Q: The target is the NIF system FeS cluster assembly NifU C-terminal domain-containing protein from Armatimonadota.

Target sequence: MLDEVRDAMVEVQAYARSHGGRIELIGVDEKGNVSVRFRGTCRGCPLSEITLRNGIEQRLREWVPGVRSVIRRD

Starting nanobody, numbered sequentially: QVQLVQSGGGLVQAGGSLRLSCAASVRHFEEYVVGWYRQAPGKQRELVADIRLFGRTRYADSGKGRFTISRDNAKNTVYLQMNRLKPEDTAVYYCHASLFFNPDDEAWGQGTQVTVSS

A model of the two together, with the target as the first chain:
Amino acid sequence: MLDEVRDAMVEVQAYARSHGGRIELIGVDEKGNVSVRFRGTCRGCPLSEITLRNGIEQRLREWVPGVRSVIRRD
Amino acid sequence: QVQLVQSGGGLVQAGGSLRLSCAASVRHFEEYVVGWYRQAPGKQRELVADIRLFGRTRYADSGKGRFTISRDNAKNTVYLQMNRLKPEDTAVYYCHASLFFNPDDEAWGQGTQVTVSS
Repeated sequence: MLDEVRDAMVEVQAYARSHGGRIELIGVDEKGNVSVRFRGTCRGCPLSEITLRNGIEQRLREWVPGVRSVIRRD
Repeated sequence: QVQLVQSGGGLVQAGGSLRLSCAASVRHFEEYVVGWYRQAPGKQRELVADIRLFGRTRYADSGKGRFTISRDNAKNTVYLQMNRLKPEDTAVYYCHASLFFNPDDEAWGQGTQVTVSS
């Protein structure tokens, strides 16, 4: 699961970088909860951090079987 | 509002080829996941292929090796090249677009009939 999530996160991270931010993948637990950390400011992002977290969650659940949720960590 | 206009399709003999096109009316086409679904009579709509923001593709097993999805961001257009068509490929084909980070922001094309005769 971690390798599949890491692979799916490549596009997420590229998007964040193109808008001046960075999204770090911290890990995936055995229940399918994906932990991420938002770094920098997404001042050029068209979406709020809440909308980004929800969108990432929907896409990961679509692309990686077993993903349950995405959790933002400080 | 996102509008998707499809072209291509039609009647073709088994073994033939068709190319479907879908033009989108959006500002930031490069931020959309775009793809193709199909629906045969009495069946559920199913994914055929999609292509993500940076060119990563996903194909359903039914068309893998015969179908190729591509996108041209300069023209706001996604294409499906279908080769070695079979009667089982007969369906209405729908173009689909959804915003990468807000998948509920989506649109469907009007549909185009593809009929493959034996």

A: All structures and binding effects here are computed, not measured.

Q: How would you characterise the predicted effect of Phe54→Tyr/Ser98→Pro in the binder?

A: Unfavourable: binding is predicted to suffer. Phe54 in CDR2 rests against the target's Glu11 and Ala14, while Ser98 in CDR3 hydrogen-bonds to its Arg59. Proline lacks serine's hydroxyl and backbone NH, which may matter, but the mutant has no reliable pose to inspect.

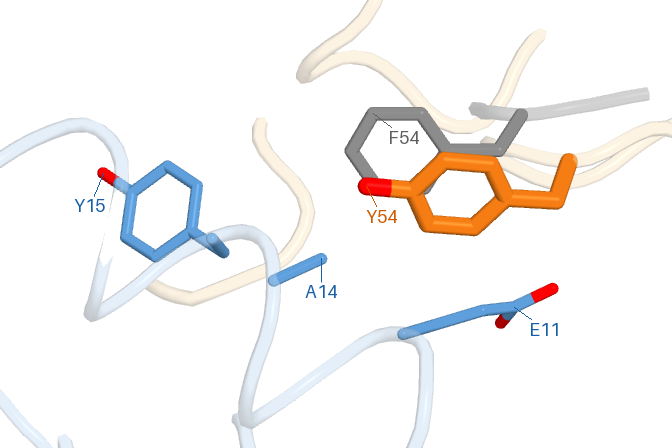
Phe54→Tyr beside Glu11, Ala14 and Tyr15, with the old side chain gray, the new one orange and target residues blue. Dashes in these pictures mark polar contacts in a single prediction; the text follows the consensus of the predictions, so the two can differ.

Q: Can I order Val33→Lys/Pro103→Leu without expecting to lose binding?

A: No, predicted binding drops. Val33 in CDR1 and Pro103 in CDR3 both touch the target's Arg59, and Pro103 also meets its Gln58. Lysine could repel that arginine, and losing proline could loosen the loop; the uncertain pose supports neither guess over the other.

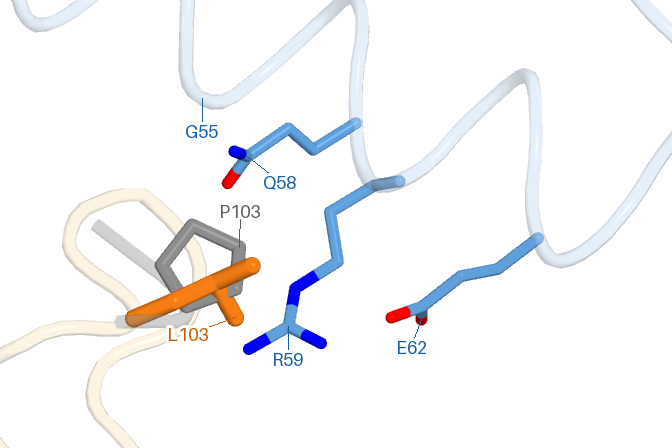
Pro103→Leu with the target's Gln58 and Arg59.

Q: Might Ser98→Arg/Phe100→Tyr be expected to bind more poorly?

A: Yes, poorer binding is expected, with no dependable pose. Phe100 in CDR3 lies against the target's Val12, Arg59 and Trp63. Tyrosine adds a hydroxyl to this largely greasy patch, while arginine at 98 brings like charge toward the target's Arg59. Either could hurt.

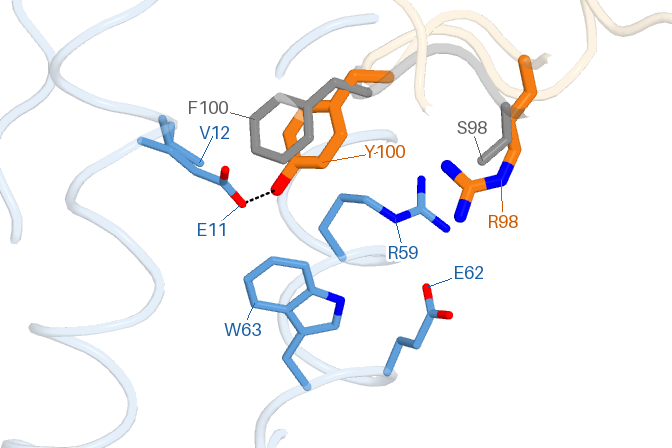
Ser98→Arg/Phe100→Tyr with the target's Val12, Arg59 and Trp63.

Q: Does Arg52→Ser make the modelled binder stickier?

A: No, it is predicted to be about equally sticky, and is not kept. Arg52 in CDR2 forms a salt bridge with the target's Glu11 and touches its Trp63. Serine hydrogen-bonds to Glu11 instead, while the binder's Arg56 and Arg58 now reach Trp63, perhaps compensating.

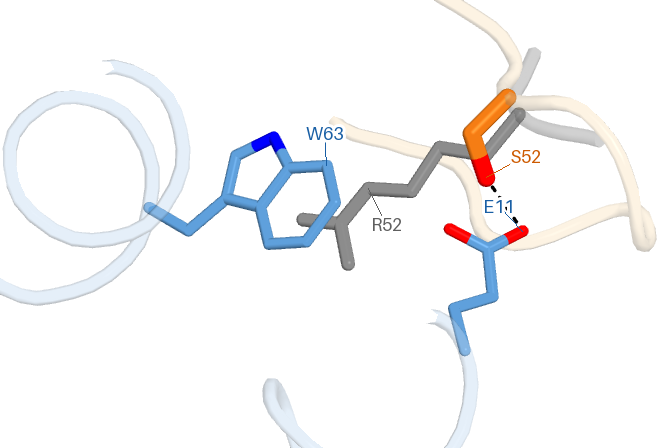
Arg52→Ser with the target's Glu11 and Trp63.

Q: With Val33→Trp/Asn102→Thr, would the predicted complex be more or less stable?

A: Less stable, by prediction. Asn102 in CDR3 has no consistent target contact, whereas Val33 sits against the target's Arg59. Tryptophan may be too bulky there, although no trustworthy pose emerges to show it.

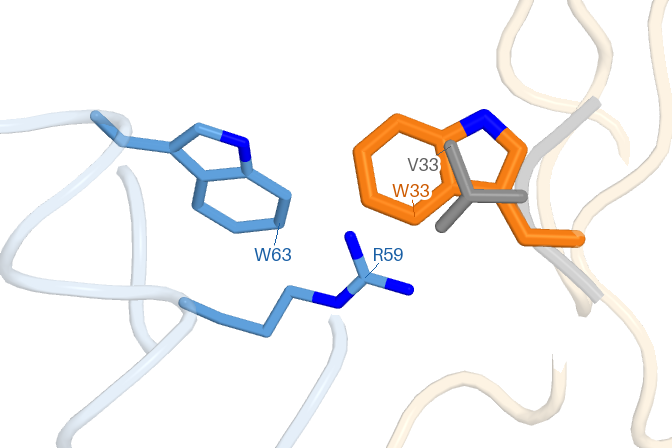
Val33→Trp with the target's Arg59 and Trp63.

Q: Is Arg56→Gln/Arg58→Pro predicted to be better, worse or a tie?

A: Worse. These CDR2 arginines form salt bridges with the target's Asp7 and Glu62, respectively. Both charges disappear, and proline may distort the backbone. The pose is unresolved, and the two effects cannot be separated.

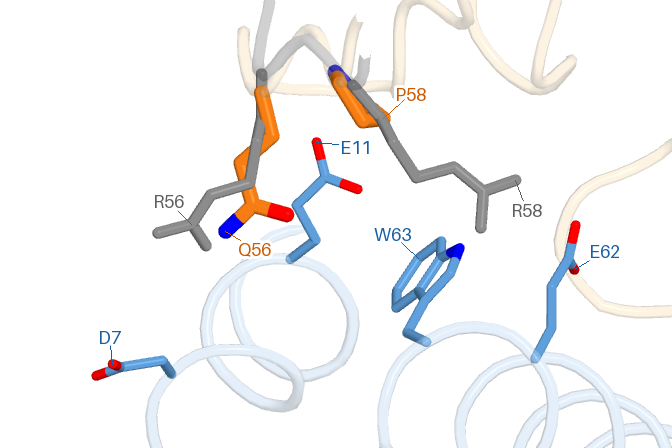
Arg56→Gln/Arg58→Pro with the target's Asp7 and Glu62.

Q: What is the predicted effect of Phe100→Asn?

A: Neutral: predicted binding is essentially unaltered, so the starting design remains the running best. Asparagine loses the ring's packing but keeps the backbone hydrogen bond to the target's Arg59. The binder's Phe101 picks up the target's Arg59 and Trp63, possibly covering the loss.

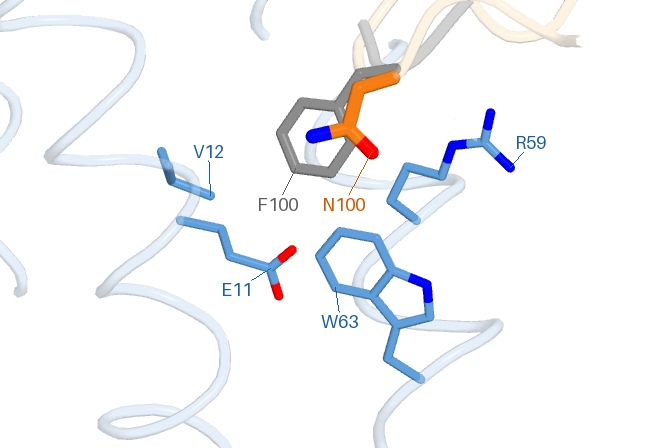
Phe100→Asn with the target's Val12, Arg59 and Trp63.

Q: Can I order Pro103→Thr without worrying about predicted binding?

A: Yes, it should hold steady, though the mutation is not carried forward. Threonine keeps proline's contact with the target's Arg59, gives up its Gln58, and hydrogen-bonds to the backbone of its Asn54. The trade appears even.

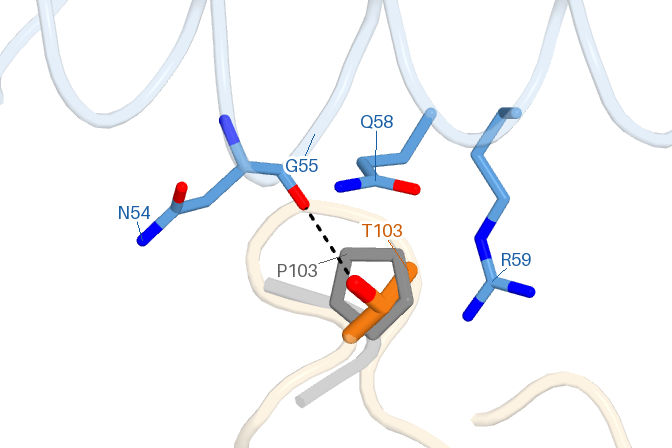
Pro103→Thr with the target's Asn54, Gln58 and Arg59.

Q: Should I expect Glu31→Ile/Phe100→Glu to bind more poorly?

A: Yes, weaker binding is predicted, without a credible pose. Glu31 in CDR1 leans on the target's Tyr15, and isoleucine removes its polar end. Glutamate at 100 puts a charge where the ring met the target's Val12 and Trp63, a plausible cost.

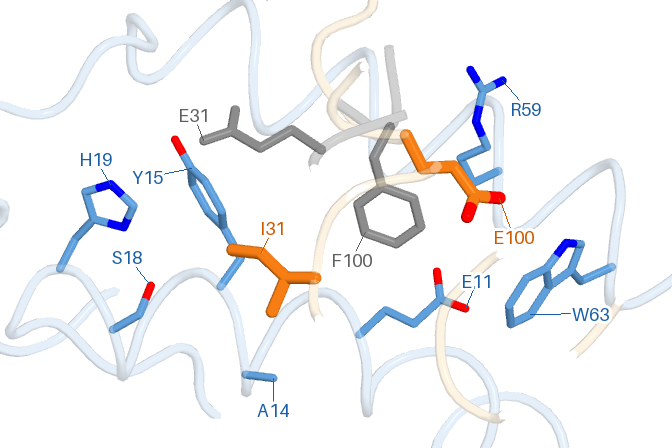
Glu31→Ile/Phe100→Glu with the target's Tyr15, Arg59 and Trp63.

Q: Is Leu53→Ile/Phe101→Leu predicted to be stickier?

A: Yes, far stickier in the prediction, and it becomes the running best. In CDR2, Leu53 only grazes the target's Glu11, whereas isoleucine settles against its Tyr15. In CDR3, Leu101 keeps phenylalanine's contacts with the target's Val12, Tyr15 and Ile56, but not its Leu47 and Leu52. The binder's Phe100 also reaches Tyr15. Better nonpolar packing around that tyrosine may explain the gain, which belongs to the pair.

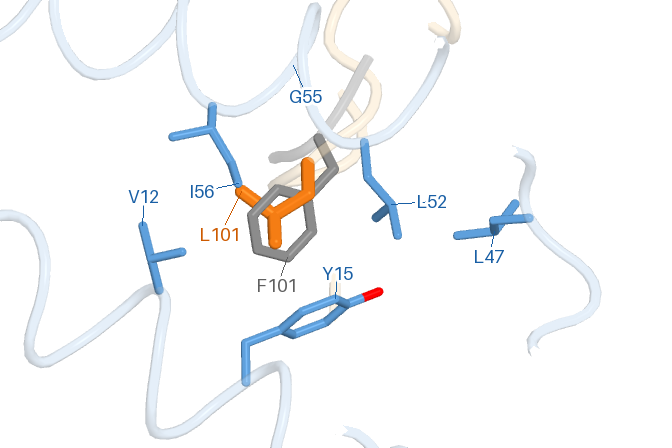
Phe101→Leu with the target's Val12, Tyr15 and Ile56.

Q: Would Arg58→Lys/Leu101→Tyr make the modelled complex more or less stable?

A: Less stable than the running best. Lysine fails to keep the salt bridge to the target's Glu62. Tyrosine retains the target's Tyr15 but leaves its Val12 and Ile56 for Pro46 and Leu47, suggesting a poor fit in leucine's place. The binder's Glu31 and Arg52 also lose interactions.

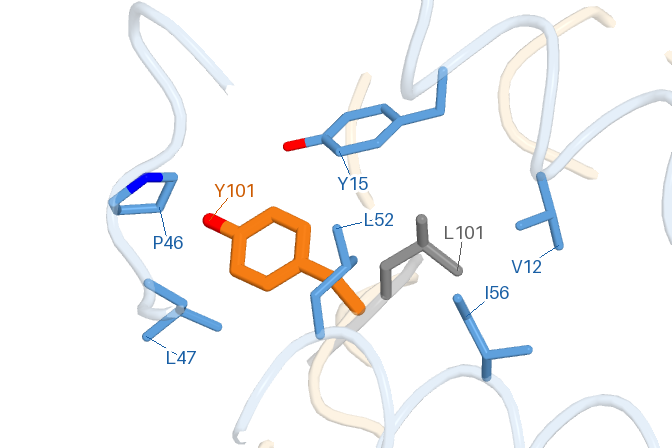
Leu101→Tyr with the target's Val12, Tyr15, Pro46, Leu47 and Ile56.

Q: How would you tag Glu31→Asp/Phe54→Leu: better, worse or tie?

A: Better in predicted binding, making it the running best. Asp31 still touches the target's Tyr15 and hydrogen-bonds to its His19, though glutamate's hydrogen bond to Tyr15 goes. Leu54 keeps the packing against the target's Glu11 and Ala14 and adds a backbone hydrogen bond to Glu11. The smaller residues may let the loops sit closer, but neither can be credited alone.

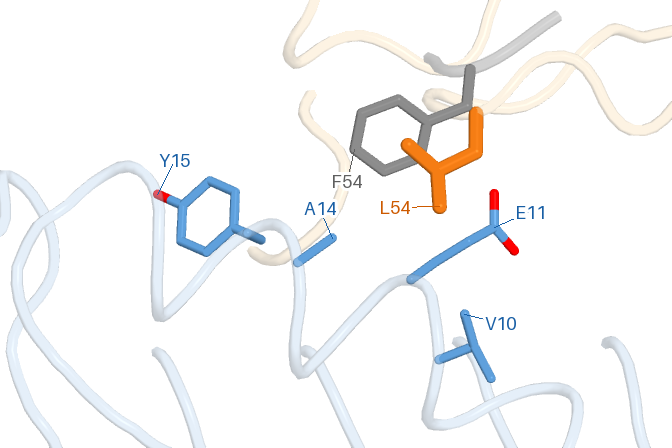
Phe54→Leu with the target's Val10, Glu11 and Ala14.

Q: How would you characterise Arg56→Leu/Ser98→Arg?

A: Strongly unfavourable for predicted binding, with no convincing pose. Leucine cannot form a salt bridge with the target's Asp7, and arginine again replaces a small hydrogen-bonding partner of its Arg59 with a bulky positive one. Both may contribute.

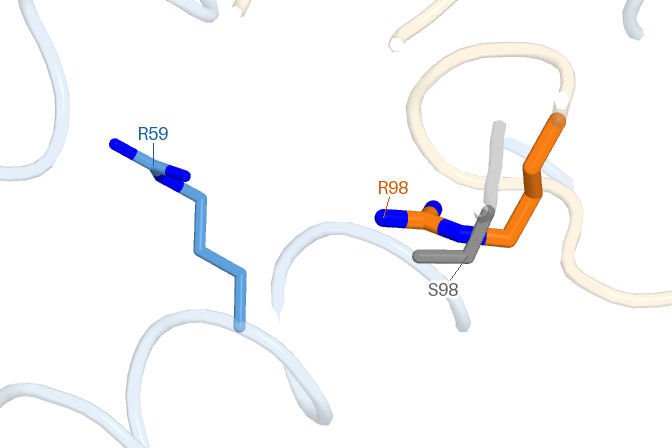
Ser98→Arg with the target's Arg59.

Q: Can I order Phe100→Asp/Asn102→Thr and expect to keep binding?

A: No, predicted binding falls sharply and the pose becomes uncertain. In the running best, Phe100 touches the target's Glu11, Val12, Tyr15, Arg59 and Trp63, while Asn102 meets its Leu47 and Thr51. Aspartate may be costly to bury near Glu11, though threonine could share the blame.

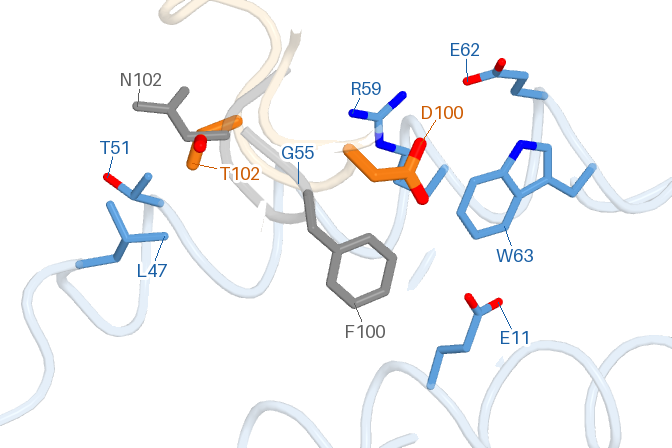
Phe100→Asp/Asn102→Thr laid onto the earlier design's pose, with the target's Glu11, Leu47, Thr51 and Trp63.

Q: Might Ser98→Asp be expected to bind more poorly?

A: Yes, poorer binding is expected. Serine's hydrogen bond to the target's Arg59 becomes a salt bridge, but the binder's Val33 loses contact with that arginine. Charge pairing may not repay the lost packing and the cost of shedding water.

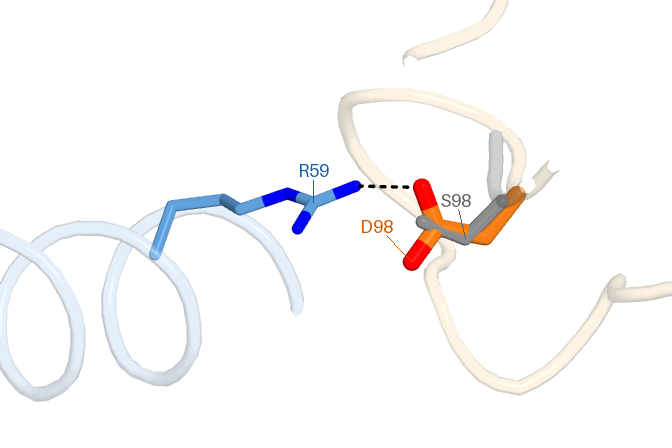
Ser98→Asp with the target's Arg59.

Q: Does Phe100→Ile make the binder stickier?

A: Yes, it is predicted to be stickier and becomes the running best. Isoleucine keeps the packing with the target's Glu11, Tyr15 and Trp63 and the backbone bond to its Arg59, while no longer packing against Val12 or Arg59. The binder's Ile53 regains the target's Tyr15, and Ser98 recovers a backbone bond to Arg59, though Arg52 loses its salt bridge. A compact nonpolar side chain may help its neighbours settle.

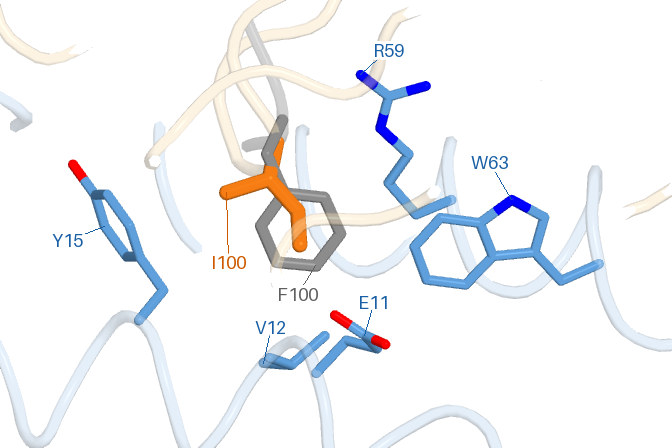
Phe100→Ile with the target's Glu11, Tyr15, Arg59 and Trp63.

Q: If Ile100→Glu went in, would the complex be more or less stable?

A: Far less stable, by prediction, with no reliable pose. This mutation alone puts negative charge where isoleucine meets the target's Glu11, Tyr15 and Trp63. Since neutral asparagine is tolerated in the starting design, charge seems a likelier problem than polarity itself.

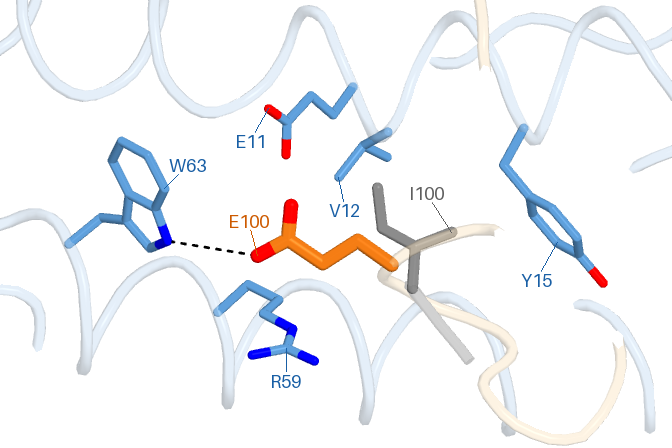
Ile100→Glu with the target's Glu11, Tyr15 and Trp63.

Q: Better, worse or tie for Leu54→Glu/Ile100→Asp?

A: Far worse in predicted binding, and the pose is unresolved. Leu54 covers the target's Val10, Glu11 and Ala14, and Ile100 also touches Glu11. Two acids replacing nonpolar packing around another acid would plausibly be repelled.

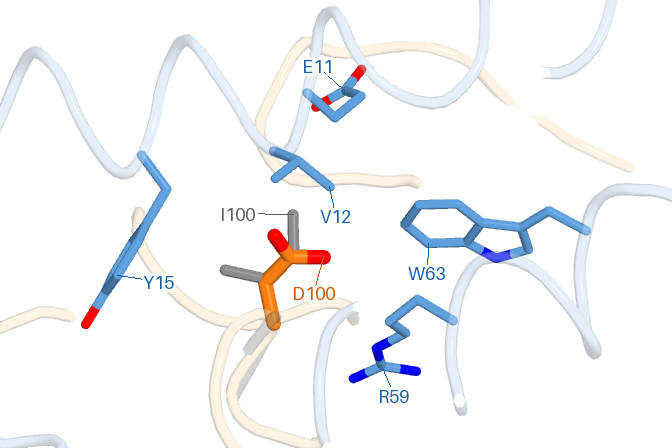
Ile100→Asp laid onto the earlier design's pose, with the target's Glu11, Tyr15 and Trp63.

Q: What effect on binding is predicted for Leu54→Ile/Pro103→Asn?

A: A strongly unfavourable one. Ile54 keeps the target's Val10 and Glu11 but loses its Ala14. Asn103 hydrogen-bonds to the target's Gln58 and Arg59 but gives up proline's packing against Gly55 and Arg59, and the binder's Ser98 loses its backbone bond. These modest shifts do not fully explain so large a drop.

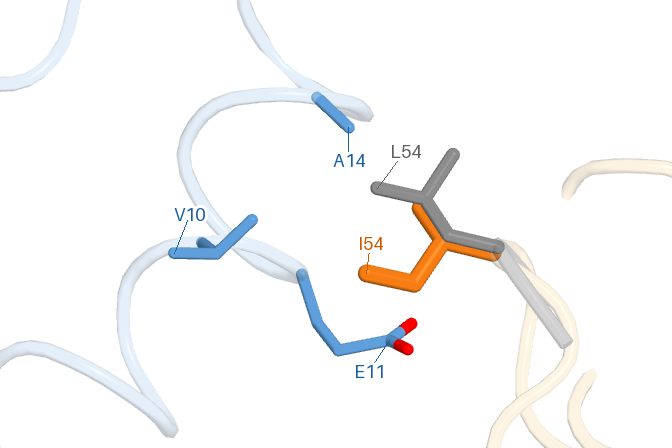
Leu54→Ile with the target's Val10, Glu11 and Ala14.

Q: Which design is best overall?

A: The one carrying Glu31→Asp/Leu53→Ile/Phe54→Leu/Phe100→Ile/Phe101→Leu. It has a confidently modelled interface and is predicted to bind far better than the start.

Final sequence: QVQLVQSGGGLVQAGGSLRLSCAASVRHFEDYVVGWYRQAPGKQRELVADIRILGRTRYADSGKGRFTISRDNAKNTVYLQMNRLKPEDTAVYYCHASLILNPDDEAWGQGTQVTVSS

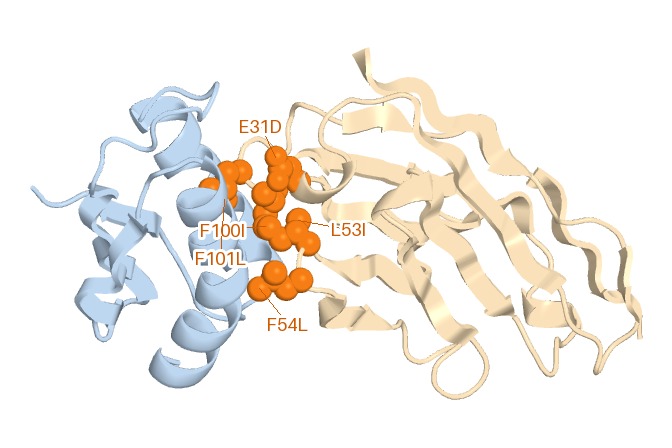
The final complex, with the target pale blue, the binder pale orange and side chains differing from the start as orange spheres.

Q: What does this target want from a binder?

A: The predictions favour medium-sized aliphatic side chains against its helices. Binder Ile53 and Leu54 cover the target's Val10, Glu11, Ala14 and Tyr15, while Ile100 and Leu101 meet its Val12, Tyr15, Ile56 and Trp63. Among the gains, only Ile100 is isolated by a single mutation.

They also favour keeping the target's Arg59 surrounded by the binder's Val33, Ser98, Pro103 and backbone hydrogen bonds from positions 98 to 100. Binder Asp31 pairs with the target's His19, and Arg58 with its Glu62. Serine at binder position 52 and threonine at 103 appear tolerable in the starting design.

The clearest things to avoid are negative charge at binder position 100 and aspartate at 98. Arginine or proline at 98, large residues at 33 and tyrosine at 101 also look unfavourable, though only in paired mutations. An added salt bridge or hydrogen bond does not guarantee better predicted binding when packing is lost with it.